Biochemist: The target is a bacterial DUF2914 domain-containing protein, and the binder is a nanobody. What sort of site are we looking at?

Target sequence: MSGAQDESQSGQAAGEQLFQVARLVIAGSIDNLEPVGIVDAFAASTEKVYCFLEANQIREDTTASFVWYHGETKMAAVDLPLRQGARWRTYSSKKLGGKTGDWRVEIQDAEGNVLEVVGFTVE

Starting nanobody: EVQLVESGGGLVKPGGSLRLSCAASGFTLSLYVMAWFRQAPGKEREFVSAIRVTGSTHYADSVKGRFTISRDNAKNSLYLQMNSLRAEDTAVYYCARKGNGPVTLAESLFRYWGQGTLVTVSS

Here is the predicted structure of the unmutated complex.
Amino acid sequence: MSGAQDESQSGQAAGEQLFQVARLVIAGSIDNLEPVGIVDAFAASTEKVYCFLEANQIREDTTASFVWYHGETKMAAVDLPLRQGARWRTYSSKKLGGKTGDWRVEIQDAEGNVLEVVGFTVE
Amino acid sequence: EVQLVESGGGLVKPGGSLRLSCAASGFTLSLYVMAWFRQAPGKEREFVSAIRVTGSTHYADSVKGRFTISRDNAKNSLYLQMNSLRAEDTAVYYCARKGNGPVTLAESLFRYWGQGTLVTVSS
């Protein structure tokens, strides 16, 4: 639409997303490519957690970056492939190292745009 | 412990304004999808507005253009500015934090709720 994206003045089409995020889930494990143990908080004794992504409407082969934060500290960035198609499931895992408090994972596209974020706590 | 405490409700005449606040504790508010819901007497609770971690905002059609959601990360608080109030805006307003799961804004995905604050719009 004419004035649809006021912030979208860099380039011609600010809405050129190569994929859509359908699910973004933090889980205790992955079983048969599906998240298991979906909770908002994990015990401090938890060794690692998984961030599961379901992407839809993938217009061409590309990557999704899983950027893990503990508080404001960037802990890791993991680039994972997405294949062109209707649906793609993938996941990243992270050892928590006993670090309590707020964590989050940002899903970024290949251009660094943050598409979605999921948070969790370690207690 | 996660807590959400709403305030700012009251009696206001049609056409008036109110600003609702939601103080969050036990988590960093800006790292989660936050929303306002409302429940009028005798009706089901309904979505009002949400703000995503990215700052993207969403509104029910019935409040779009009149209500503004915002957050203040330094105060760990969520706000709802309500302008041009109408009798049908009378309801208990709830602050809510979305849980882990699909990226949609369905009420069932919101796992933490405040006690609510009453807004009455009446001559």

Structural biologist: Mostly strands, covering target residues 21–26, 102–104 and 115–119, with loop residues I38, V39, D40 and V114. Numbering is sequential along each chain and follows no antibody scheme. All structures and binding outcomes here are computed predictions, not assay measurements.

Biochemist: What does N100->V, in the nanobody's CDR3, do?

Structural biologist: Predicted affinity falls sharply. N100 lies against target V25, I26 and I38 and hydrogen-bonds to the backbone of I26 and V39, while its own backbone bonds to target D40. With valine, the nanobody cannot be placed reliably. Valine's side chain cannot form hydrogen bonds, which is the likely trouble.

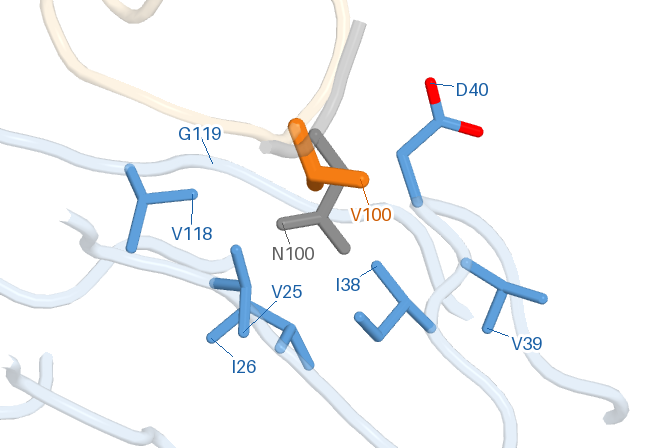
N100->V beside target V25, I26, I38, V39 and D40, with the old side chain gray, the new one orange and target residues blue. Only one of the repeated predictions is pictured each time, with dashes for its possible hydrogen bonds; the discussion ignores those that don't recur across predictions.

Biochemist: And T28->G in CDR1 together with N100->Y?

Structural biologist: Predicted binding is greatly reduced, and no dependable complex emerges. Glycine removes the hydroxyl with which binder T28 bonds to target D102, while tyrosine puts a large ring where an amide meets the target's backbone. Either could hurt, and this mutant cannot separate them.

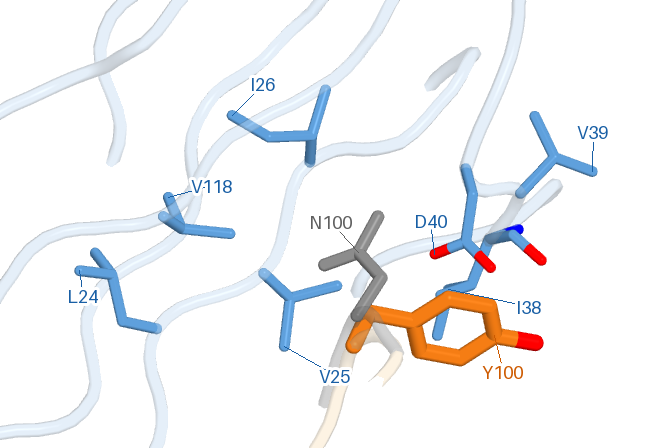
N100->Y, overlaid on the earlier design's pose, near target V25, I26, I38, V39 and D40.

Biochemist: How about G101->T in CDR3?

Structural biologist: There is a large drop in predicted affinity. G101 only grazes target L24 and V25, yet threonine leaves the binding position uncertain. The loop may need glycine's small size or backbone freedom to approach that strand. The starting sequence remains the working design.

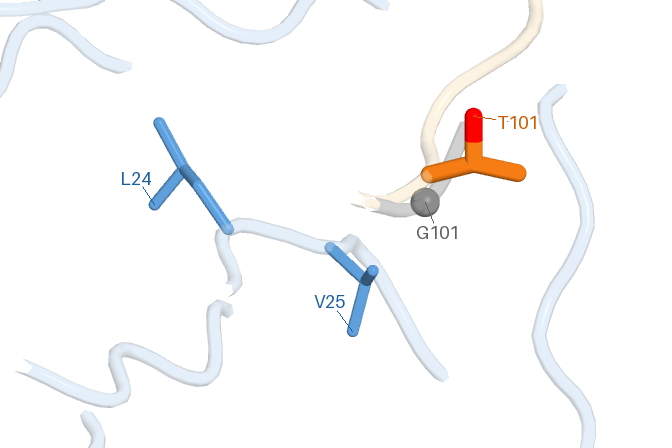
G101->T next to target L24 and V25.

Biochemist: What happens with Y32->Q in CDR1?

Structural biologist: Predicted binding is improved, and this mutant becomes the working design. Tyrosine rests on target G119, whereas glutamine hardly reaches it. The nanobody shifts, and its N100 loses both its packing against target I26 and its backbone bond to D40. Lost contacts don't explain a gain, though removing the ring may let the nanobody settle more comfortably.

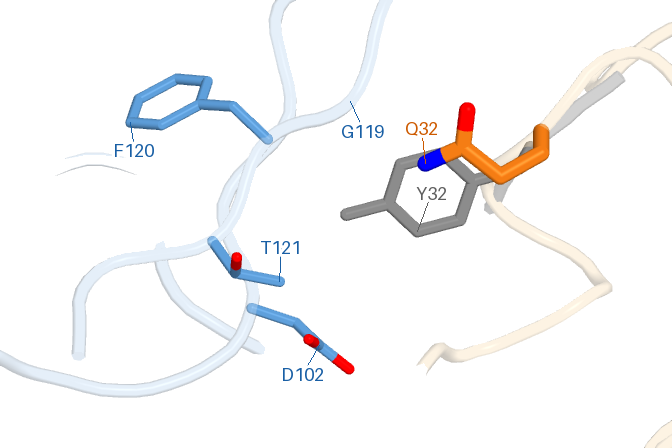
Y32->Q with target D102, G119, F120 and T121.

Biochemist: What about V53->A with T57->I, both in CDR2?

Structural biologist: Predicted affinity rises, so both replacements are carried forward. Alanine keeps valine's contact with target V117, and binder T54 now lies against target E116. Position 57 has no lasting target contact before or after. A smaller residue at 53 may let the loop fit closer, but neither replacement can be credited alone.

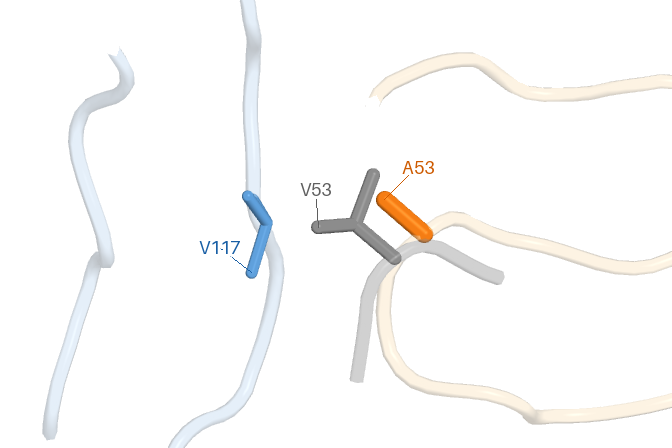
V53->A beside target V117.

Biochemist: How does L31->K in CDR1 fare?

Structural biologist: It reduces predicted binding severely. Leucine rests against target D102, while lysine lies along target R104, bringing positive charges together. Repulsion is a plausible cause. Elsewhere, binder T28 loses its hydrogen bond to target D102, and binder P102 comes off target R23. Binder T54 moves from target E116 to V114, and N100 regains its backbone bond to target D40, evidently without making up the loss.

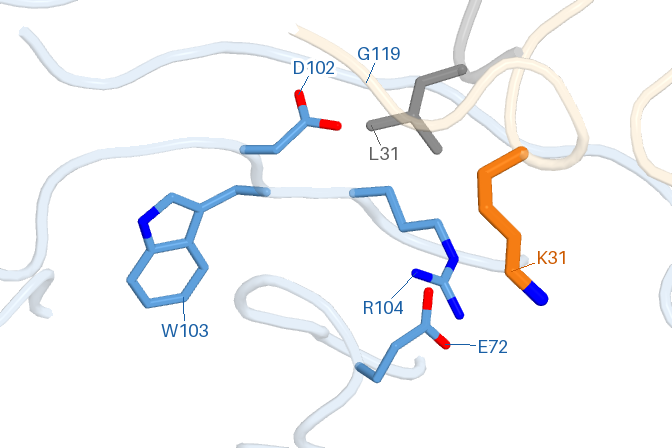
L31->K near target D102, W103 and R104.

Biochemist: And N100->I in CDR3?

Structural biologist: Predicted affinity falls steeply. In the working design, N100 sits against target V25 and V118 and hydrogen-bonds to D40 and the backbone of I26 and V39. Isoleucine yields no trustworthy placement. As with valine, a hydrocarbon side chain seems unable to stand in for the amide.

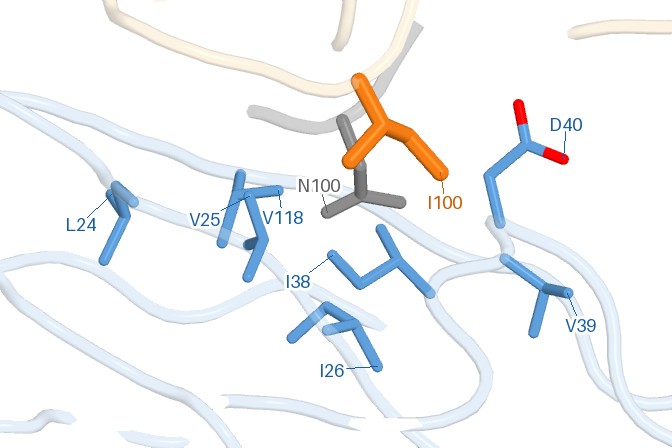
N100->I among target V25, I26, V39, D40 and V118.

Biochemist: What does Q32->L do in CDR1?

Structural biologist: Predicted binding is much reduced, so glutamine stays. Leucine restores close contact with target G119, and binder L31 moves from target D102 to R104. In CDR3, G101 loses its backbone hydrogen bond with target L24, and N100 bonds to target D40 through its backbone instead of its side chain. Tyrosine and leucine both press on G119 and both trail glutamine, suggesting that hydrophobic bulk here unsettles the wider fit.

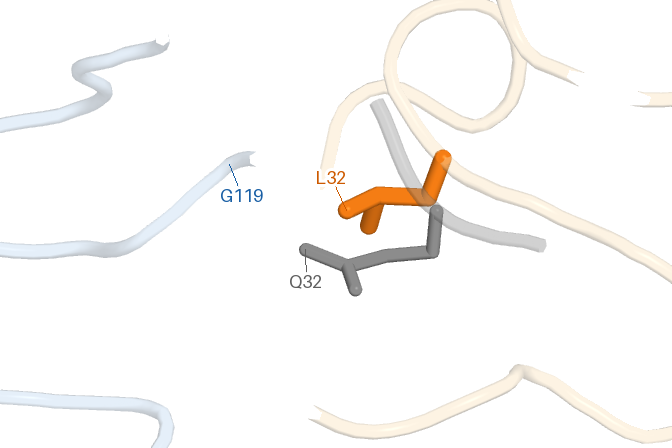
Q32->L beside target G119.

Biochemist: What about R97->E in CDR3?

Structural biologist: The loss of predicted affinity is large. R97 forms a salt bridge with target D40, and the mutant has no convincing bound arrangement. Glutamate would remove that attraction and put one carboxylate near another, which probably accounts for the result.

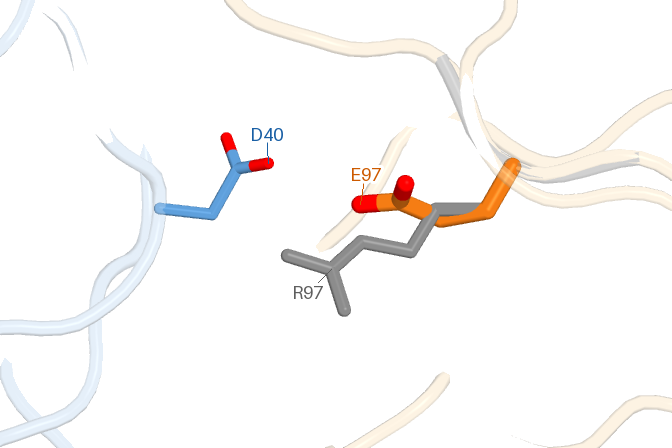
R97->E, superimposed on the earlier design's pose, with target D40.

Biochemist: And L31->H in CDR1?

Structural biologist: Predicted binding is essentially unchanged, and the working design keeps leucine. Histidine trades leucine's contact with target D102 for packing and a hydrogen bond with R104. Binder T28 adds a backbone bond to target D102, and T54 meets target V114, with no net benefit. Histidine is mostly neutral, which may be why it is tolerated beside arginine while lysine is not.

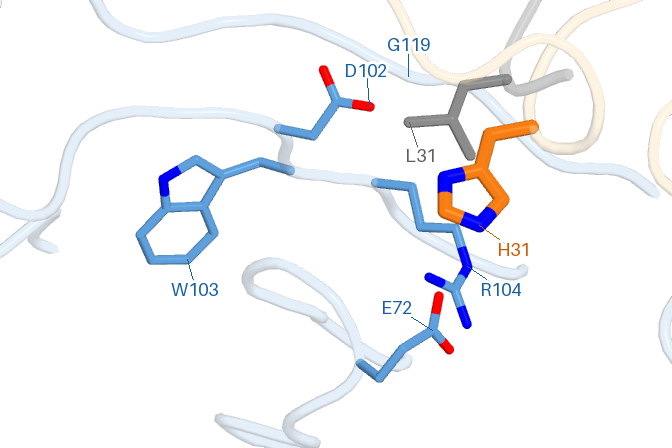
L31->H near target D102, W103 and R104.

Biochemist: How does N100->Q in CDR3 fare?

Structural biologist: It improves predicted binding and joins the working design. Glutamine keeps the hydrogen bonds to target D40 and the backbone of I26 and V39. It still touches V118 and now rests on I38 in place of V25, while binder L31 gains contact with target R104. Glutamine carries the same amide on a chain one carbon longer, so it probably preserves the polar network with a more comfortable reach.

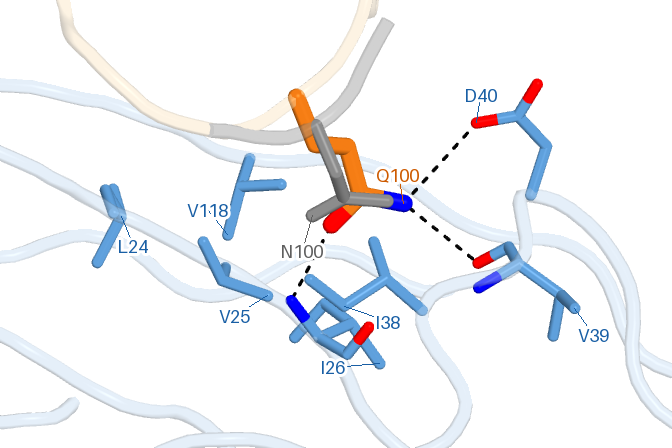
N100->Q among target I26, I38, V39, D40 and V118.

Biochemist: What happens with G101->I in CDR3?

Structural biologist: Predicted affinity falls a long way. The backbone of G101 hydrogen-bonds with that of target L24, and with isoleucine the complex is no longer modelled reliably. Isoleucine and threonine both branch close to the backbone, so either may crowd the strand or restrict the loop, whatever its polarity.

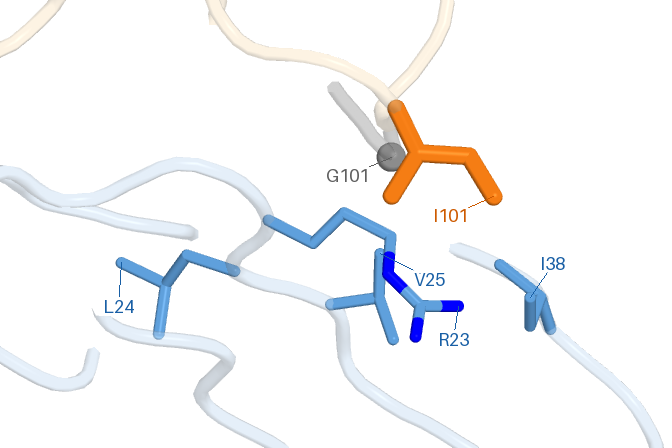
G101->I with target R23, L24, V25 and I38.

Biochemist: What about H58->N in CDR2 with L109->G in CDR3?

Structural biologist: Predicted binding is reduced, and neither replacement is kept. Neither position holds a consistent target contact before or after, so the contacts offer no explanation. Glycine might loosen CDR3, but its effect isn't isolated.

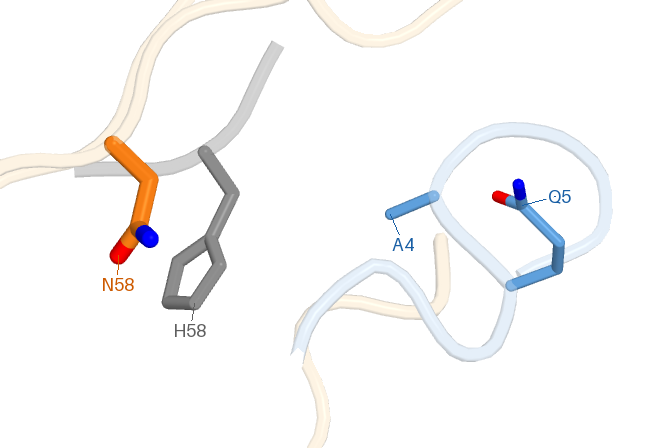
H58->N with target A4 and Q5.

Biochemist: And S56->A in CDR2?

Structural biologist: Predicted affinity stays about level, and serine is retained. Neither side chain engages the target steadily, so the hydroxyl appears to contribute little.

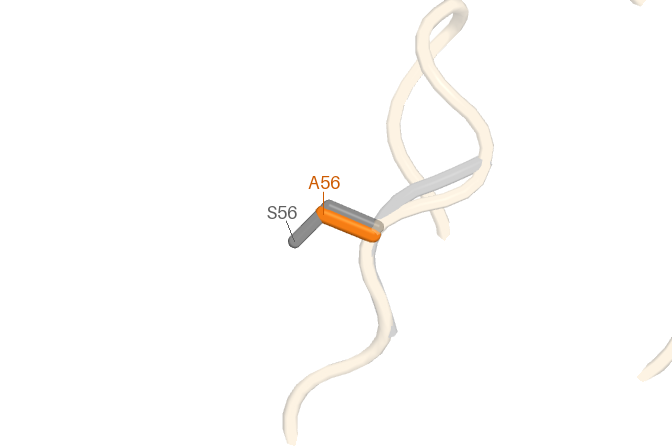
S56->A, with no target residue near enough to draw.

Biochemist: What does A53->D in CDR2 do?

Structural biologist: Predicted binding is strongly reduced. Aspartate still lies against target V117, as alanine does, but brings its negative charge close to target E116. That repulsion likely outweighs the contact binder Q100 gains with target V25.

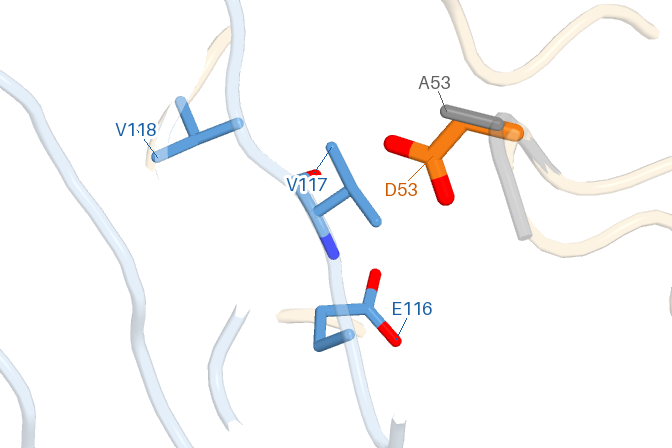
A53->D beside target E116, V117 and V118.

Biochemist: Which design is best overall?

Structural biologist: The one carrying Y32->Q, V53->A, T57->I and N100->Q. Its predicted binding is greatly improved over the start, and its interface is modelled with confidence.

Final nanobody: EVQLVESGGGLVKPGGSLRLSCAASGFTLSLQVMAWFRQAPGKEREFVSAIRATGSIHYADSVKGRFTISRDNAKNSLYLQMNSLRAEDTAVYYCARKGQGPVTLAESLFRYWGQGTLVTVSS

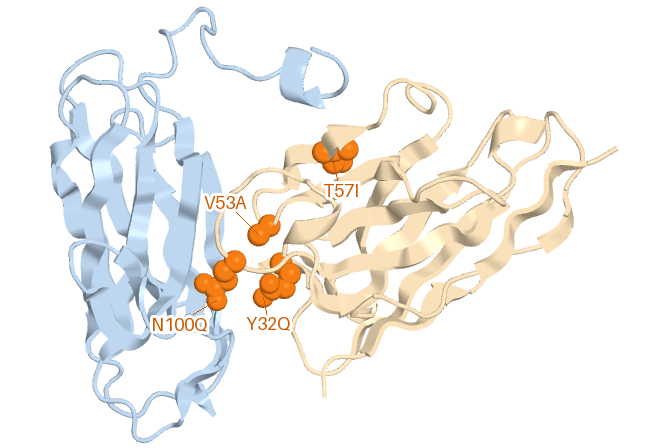
The whole final complex, with the target pale blue, the binder pale orange and side chains that differ from the start as orange spheres.

Biochemist: So what does this target want from a binder?

Structural biologist: The predictions favor a CDR3 that hydrogen-bonds to the target's backbone. That means an amide at binder position 100, preferably glutamine, for target I26 and V39, and glycine at 101 against target L24. They also favor arginine at 97 for target D40, which binder Q100 and Y112 bond to as well. Binder P102 covers target R23, and V103 lies on target V21, A22 and E116 while pairing with the backbone of A22. In CDR2, R52 forms a salt bridge with target E116, and T54 rests on E116 and V117. Positions 52, 54, 102, 103 and 112 are never varied, so their preferences remain open.

Around that core, the predictions favor a small, uncharged residue at binder position 53, leucine or histidine at 31, and glutamine over tyrosine or leucine at 32. Binder T28 supplies a hydrogen bond to target D102, though its worth isn't isolated. They disfavor hydrophobic replacements at 100, branched side chains at 101, and like charges facing the target: positive at 31 near R104, or negative at 53 near E116 and at 97 near D40.